Interviewer: The target is RADIALIS, with this sequence: MASNSISSSSWTTKQNKQFEKALAVYDKDTPDRWQNIARAVGGKSAEEVKRHYEILVEDLNRIESG

The starting nanobody, numbered sequentially along its chain, is: QVQLVESGGGLVQAGGSLRLSCGASGTSGIPFYMGWYRQASGKQRELVASIFFLGETKYADSVKGRFTISRDNAKNTVYLQMNSLKPEDTAVYYCKARTLIDLERYAYWGQGTQVTVSS

Co-folded model of the target and the binder:
Amino acid sequence: MASNSISSSSWTTKQNKQFEKALAVYDKDTPDRWQNIARAVGGKSAEEVKRHYEILVEDLNRIESG
Amino acid sequence: QVQLVESGGGLVQAGGSLRLSCGASGTSGIPFYMGWYRQASGKQRELVASIFFLGETKYADSVKGRFTISRDNAKNTVYLQMNSLKPEDTAVYYCKARTLIDLERYAYWGQGTQVTVSS
């Protein structure tokens, strides 16, 4: 069972699965996209979810540009 | 786990157009990252275009303005529209994907599709 404690900043496998699924559902650029994704993921705020996405994009761009 | 199938390659005259498709299976949606890479004979494989799940794109300078990457989440498919093709675009084009459900973020590759541009 994944912890929703405020002290946890890491993303669990379950949270990442929910994040990817929620991205597919909320795939429009709407004002409440990140809030909706956060609600689906659980244990993360809208700001944390948006930052997670941005960090992943930065990380993968670094890896792929090599 | 993730399988990628490319299609749409072929022989085309310079100035012509082709549209490559990459269908992803083994996941519930389009992977977080999809990219098109190409390898011409005697050269290293190079990034052509990439797209992230929410539509952020990046292009190699050599194809900017001529190639467009896009995706269709409903069809779990990523496309590369190639216009104004030149003989130097001749290469095997590979689809690459990365998912978030693998803790290690393994890259998955398709088998490639040949694009040949004749002068």

Designer: Every structure and binding outcome here comes from prediction, and none is measured.

Interviewer: The first step is K to E at position 96, in the binder's CDR3. What happens?

Designer: It is expected to be a weaker binder. K96 forms a salt bridge with the target's E64, and the variant has no reliable pose. Putting a negative charge beside another probably turns attraction into repulsion. The starting design remains the baseline.

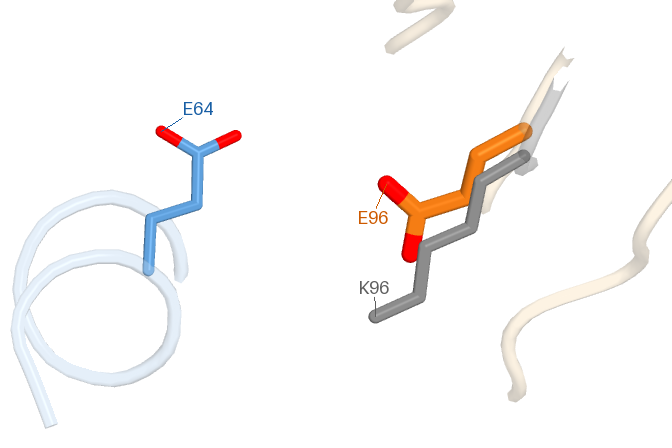
K to E at position 96 beside target E64, with the old side chain gray, the new one orange and target residues blue. These views use one predicted model apiece and draw its polar contacts as dashes; only those that persist from model to model count as bonds in the text.

Interviewer: What about F to M at position 52, in CDR2, with R to K at position 98, in CDR3?

Designer: The model makes this less likely to bind, so neither is kept. F52 rests against target V57, L60 and N61, while R98 pairs with target E64. The substitutions preserve hydrophobicity and charge, respectively, yet the variant cannot be placed with confidence, and this step cannot separate their effects.

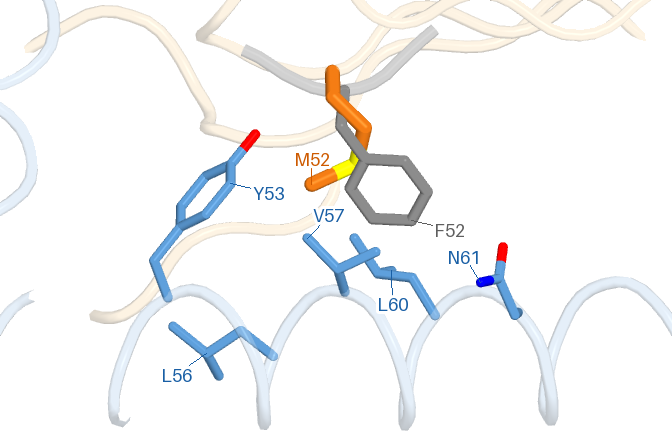
F to M at position 52, with target V57, L60 and N61.

Interviewer: And F to D at position 32, in CDR1, with L to K at position 100, in CDR3?

Designer: Predicted binding is weaker, and the baseline stays. F32 lies against target Y53, L56, V57 and L60, and L100 against target F19, E20 and L56. No dependable pose emerges afterward. Burying charges on this largely hydrophobic helical surface is probably costly.

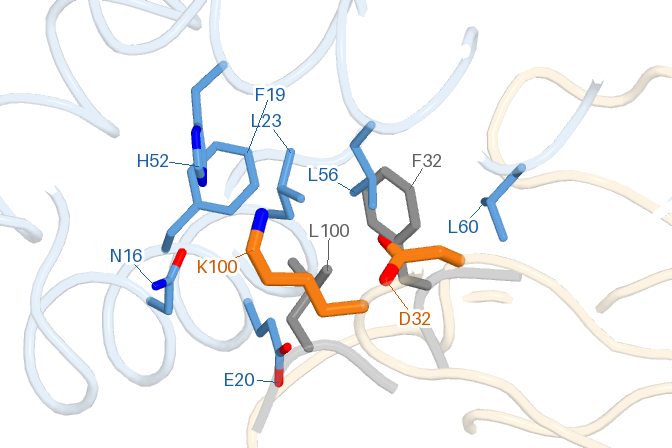
F to D at position 32 and L to K at position 100, with target F19, E20, L56 and L60.

Interviewer: How does F to Y at position 32 fare alone?

Designer: It is predicted to bind more weakly and is dropped. Tyrosine adds only a hydroxyl, which may crowd the patch around target L56 and L60 or lack a polar partner there. The new pose is too uncertain to tell.

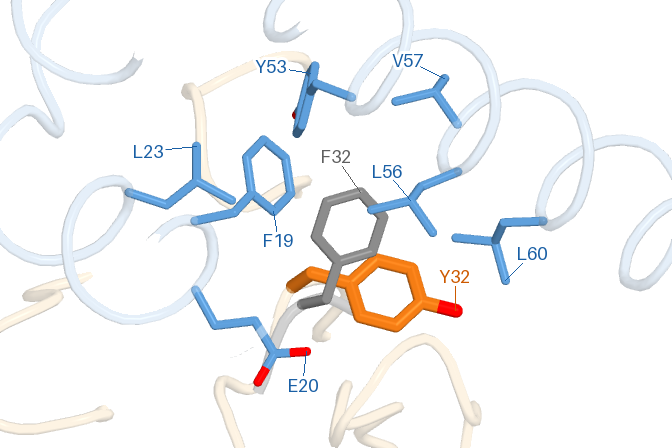
F to Y at position 32, with target Y53, L56, V57 and L60.

Interviewer: Next is I to V at position 30 with P to S at position 31, both in CDR1.

Designer: The variant is about as likely to bind, by the model, so the baseline stands. I30 only grazes target E20, while valine settles against it. Neither residue at position 31 holds a lasting contact. Binder K58 gains a hydrogen bond to target S65, without evident net benefit.

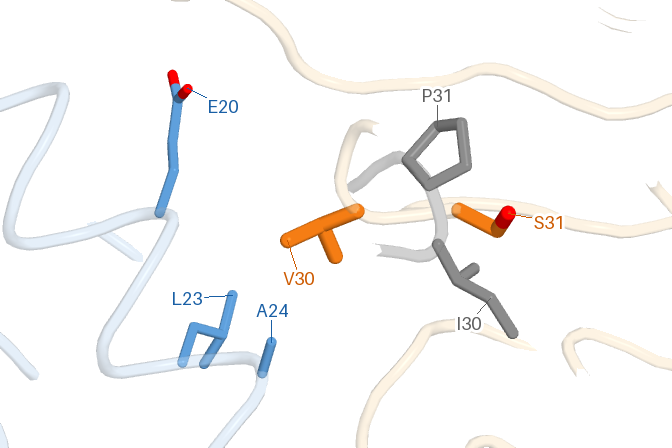
I to V at position 30 and P to S at position 31, with target E20, L23 and A24.

Interviewer: What comes of F to M at position 32 with E to R at position 104, in CDR3?

Designer: This is predicted to bind more tightly and becomes the baseline. Methionine keeps the contacts with target Y53, L56 and L60 but gives up V57. Binder I30 now reaches target A24, and binder L54 reaches target D27. Position 104 has no stable contact before or after. A flexible side chain at 32 may let the loops settle, or the charge reversal may help, but neither is isolated.

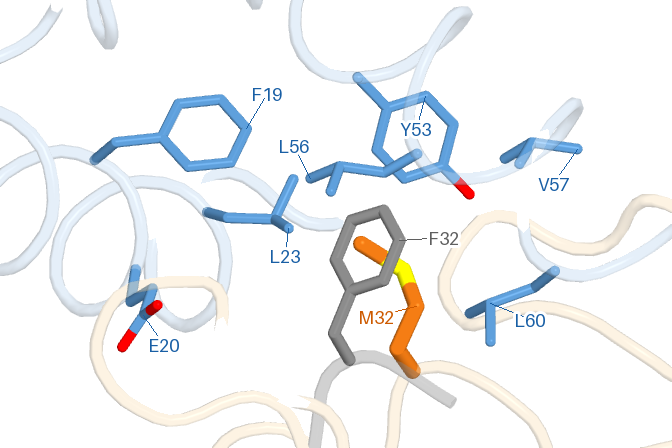
F to M at position 32, with target Y53, L56, V57 and L60.

Interviewer: Then I to L at position 30 with F to L at position 52?

Designer: Expected binding is essentially unchanged, and neither is carried forward. Binder L30 trades target A24 for L23 and adds a backbone hydrogen bond to target E20. Binder L52 keeps target V57 but loses L60 and N61, and binder L54 leaves target D27. The gains and losses may cancel.

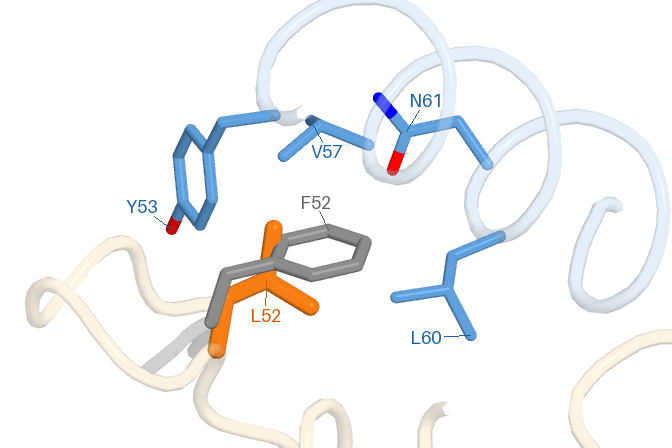
F to L at position 52, with target V57, L60 and N61.

Interviewer: What about Y to N at position 33, in CDR1, with R to N at position 98?

Designer: By the model, that is far less likely to bind, so the baseline holds. Y33 leans on target E64, while R98 forms a salt bridge with it and touches target L60. The variant has no trustworthy pose. Short, neutral asparagines probably supply neither the reach nor the charge this site favors.

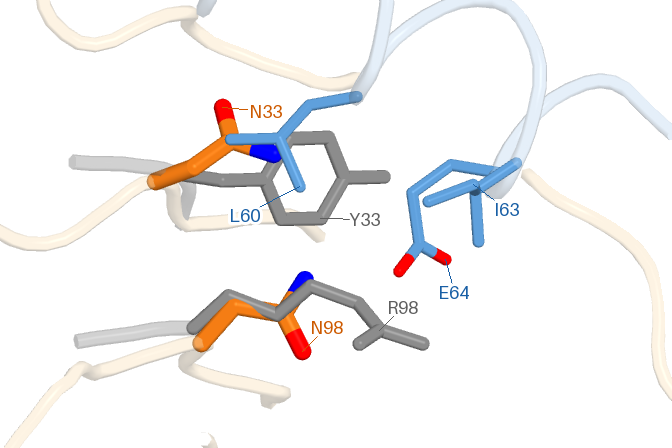
Y to N at position 33 and R to N at position 98, laid onto the earlier design's pose, with target L60, I63 and E64.

Interviewer: And K to T at position 58, in CDR2, with K to Y at position 96?

Designer: A much weaker binder is expected, and both are discarded. In the baseline, K58 hydrogen-bonds to target S65 and K96 pairs with target E64. The model cannot settle on a placement for the variant. Losing the charge at 96 would fit the first step, though position 58 may contribute.

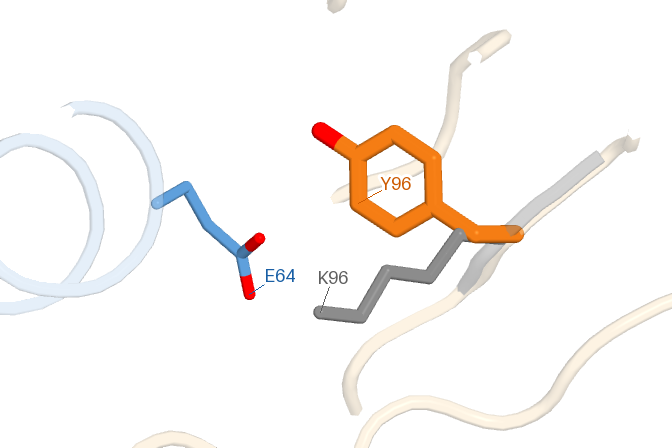
K to Y at position 96, laid onto the earlier design's pose, with target E64.

Interviewer: Now G to S at position 29, in CDR1, with I to E at position 101, in CDR3.

Designer: The pair is expected to make a stronger binder, and it becomes the baseline. Glycine has no steady contact, whereas serine hydrogen-bonds to target E20. I101 only brushes that residue, and E101 makes no lasting contact. Binder N73 gains a hydrogen bond to target D27, while binder I30 leaves target A24. The new polar contacts may explain the gain, but neither substitution can take sole credit.

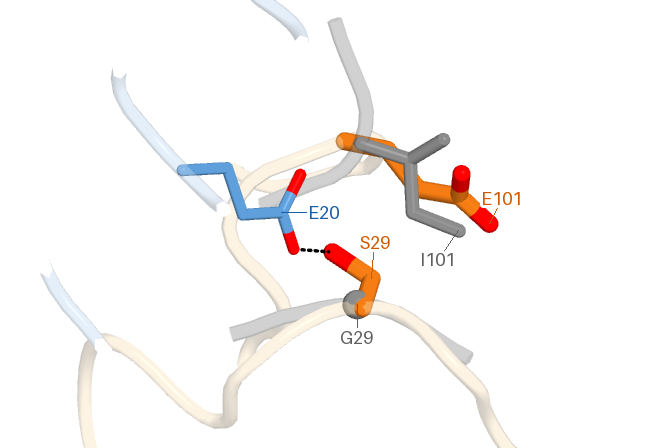
G to S at position 29 and I to E at position 101, with target E20.

Interviewer: What follows from S to A at position 28 with S to N at position 29, both in CDR1?

Designer: Predicted binding is far weaker, so both serines stay. Position 28 skims target E20 either way, but N29 loses the hydrogen bond to it. Binder I30 also leaves target L23, and binder L54 and N73 leave target D27, suggesting a shift that spreads beyond the loop.

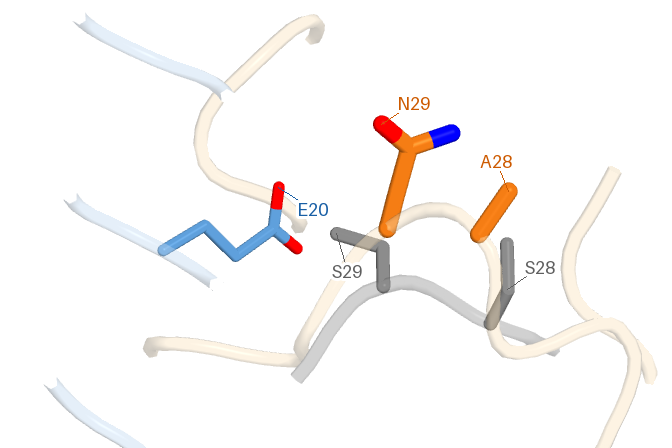
S to A at position 28 and S to N at position 29, with target E20.

Interviewer: How about F to L at position 53 with L to N at position 54, in CDR2?

Designer: The model finds this much less likely to bind, and it is set aside. F53 covers target L23, A24 and D27, while leucine reaches only L23. L54 nestles among target L23, D27, R33, W34 and Y53, while asparagine keeps just the packing and backbone hydrogen bond with Y53. Binder E56 loses its hold on target Y53 too. This patch seems to need hydrophobic bulk.

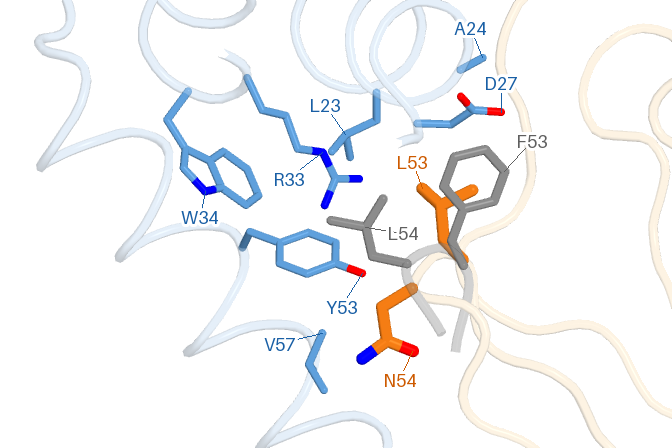
F to L at position 53 and L to N at position 54, with target L23, A24, D27, R33, W34 and Y53.

Interviewer: Next, I to Y at position 30 with F to M at position 52.

Designer: It is predicted to bind more weakly, leaving the baseline in place. Y30 keeps the contacts with target E20 but exchanges L23 for A24. M52 holds target V57 and L60 without N61. Binder F53 and N73 both lose target D27, perhaps because the loops sit differently.

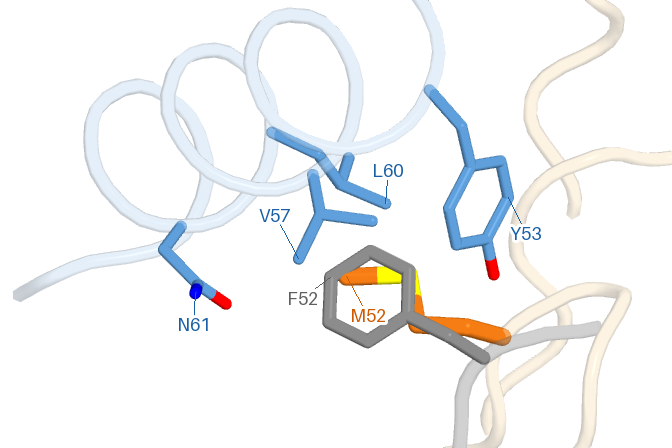
F to M at position 52, with target Y53, V57, L60 and N61.

Interviewer: And M to Y at position 32?

Designer: That is expected to be a far weaker binder, so methionine stays. M32 touches target Y53 in this baseline, and the variant has no credible pose. Tyrosine has now fared worse than both phenylalanine and methionine, suggesting that a rigid ring with a polar tip fits poorly here.

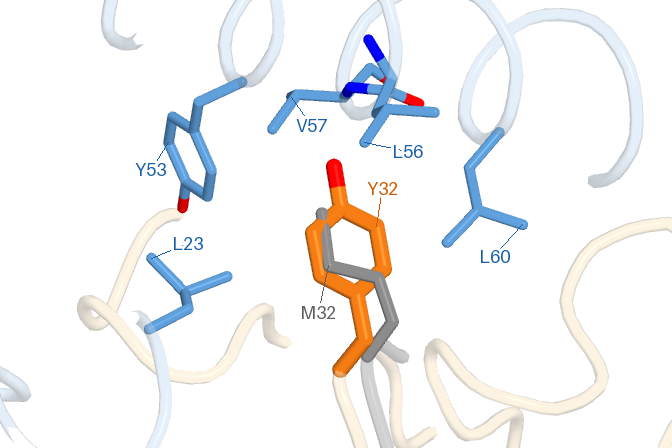
M to Y at position 32, with target L23, Y53, L56 and L60.

Interviewer: What does F to M at position 52 do alone?

Designer: The design is more likely to bind, by the model, and becomes the baseline. Methionine keeps target V57 and L60 and releases N61, while binder K96 gains packing against target E64. Its flexible chain may fit this helix more comfortably. This also points to tyrosine at 30 as the liability when those substitutions are paired. It casts suspicion on lysine at 98 too, though that step has a different baseline.

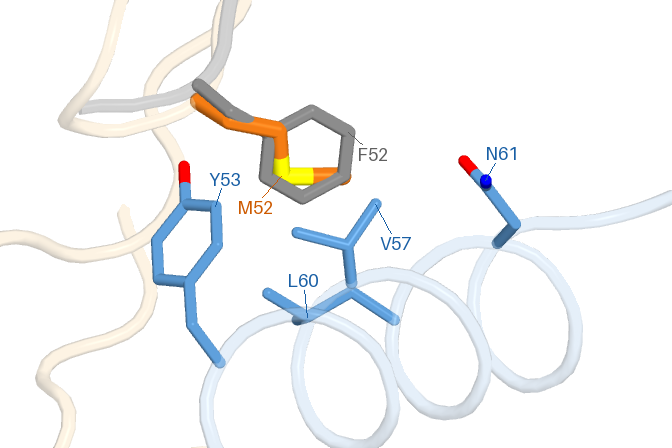
F to M at position 52, beside target V57, L60 and N61.

Interviewer: What about R to Y at position 98?

Designer: Weaker binding is predicted, and arginine is retained. Tyrosine still lies against target L60 and E64, but a hydrogen bond replaces the salt bridge. Binder S29, L100 and L103 lose contacts with target E20, F19 and L60, respectively. Gains elsewhere, including a salt bridge from binder R105 to target D59, apparently do not compensate.

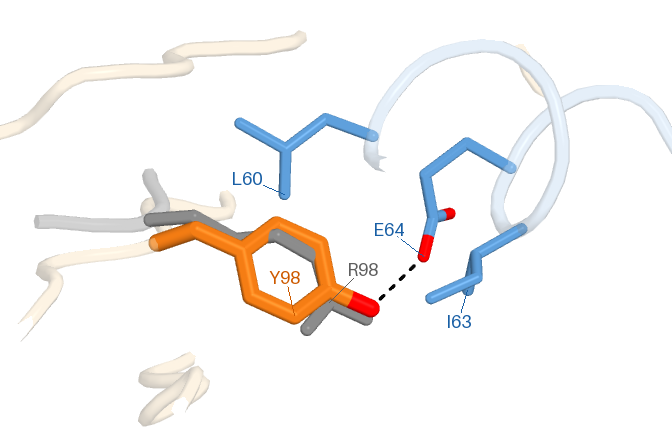
R to Y at position 98, with target L60, I63 and E64.

Interviewer: And S to W at position 29?

Designer: It is predicted to bind much more weakly and is not kept. Tryptophan only grazes target E20, where serine makes a hydrogen bond. Binder I30 loses target L23 and binder L54 loses target D27, as in the asparagine variant. A small hydroxyl side chain seems to suit this spot.

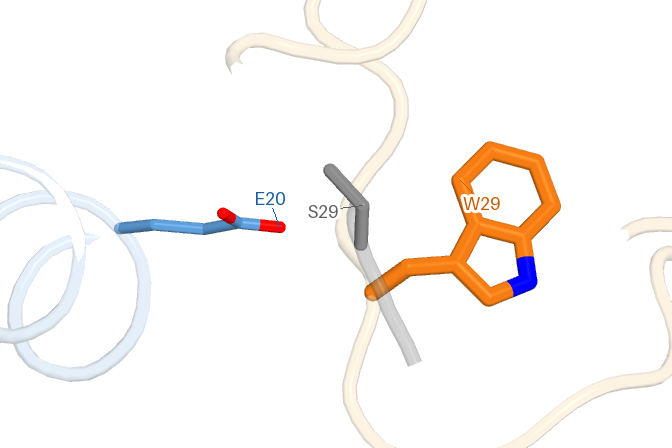
S to W at position 29, with target E20.

Interviewer: Which design comes out best overall?

Designer: The one carrying G to S at position 29, F to M at positions 32 and 52, I to E at position 101 and E to R at position 104. It is expected to be a far stronger binder than the start, and its interface is predicted with confidence. Its sequence is: QVQLVESGGGLVQAGGSLRLSCGASGTSSIPMYMGWYRQASGKQRELVASIMFLGETKYADSVKGRFTISRDNAKNTVYLQMNSLKPEDTAVYYCKARTLEDLRRYAYWGQGTQVTVSS

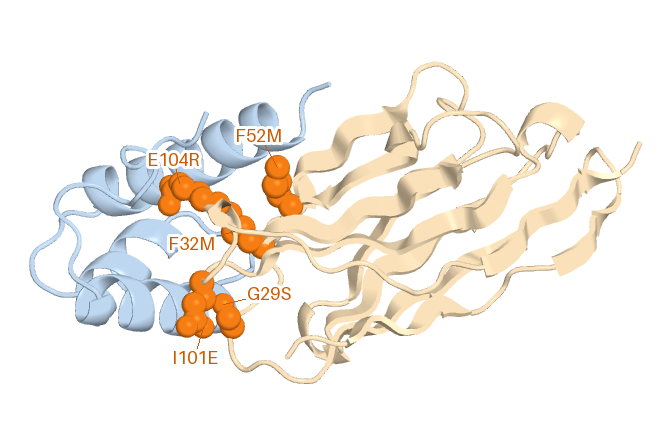
The whole final complex, with the target pale blue, the binder pale orange and side chains that differ from the start as orange spheres.

Interviewer: So what does this target want from a binder?

Designer: The predictions favor a hydrophobic center flanked by polar anchors. Flexible methionines at binder positions 32 and 52 cover target Y53, V57 and L60. Binder F53 and L54 bring nonpolar bulk to the patch around target L23 and W34, with binder I30, L100 and L103 extending the packing.

At target E64, they favor positive K96 and R98, supported by binder Y33 and a hydrogen bond from framework Y37. At target E20, they favor hydrogen bonds from a small serine at 29 and the backbone at 30. Binder R104 pairs with target D59 in the final model, though its own contribution is never isolated.

They argue against tyrosine at 30 or 32, bulk at 29, charges in the hydrophobic center, trimming 53 while making 54 polar, and removing positive charge beside target E64.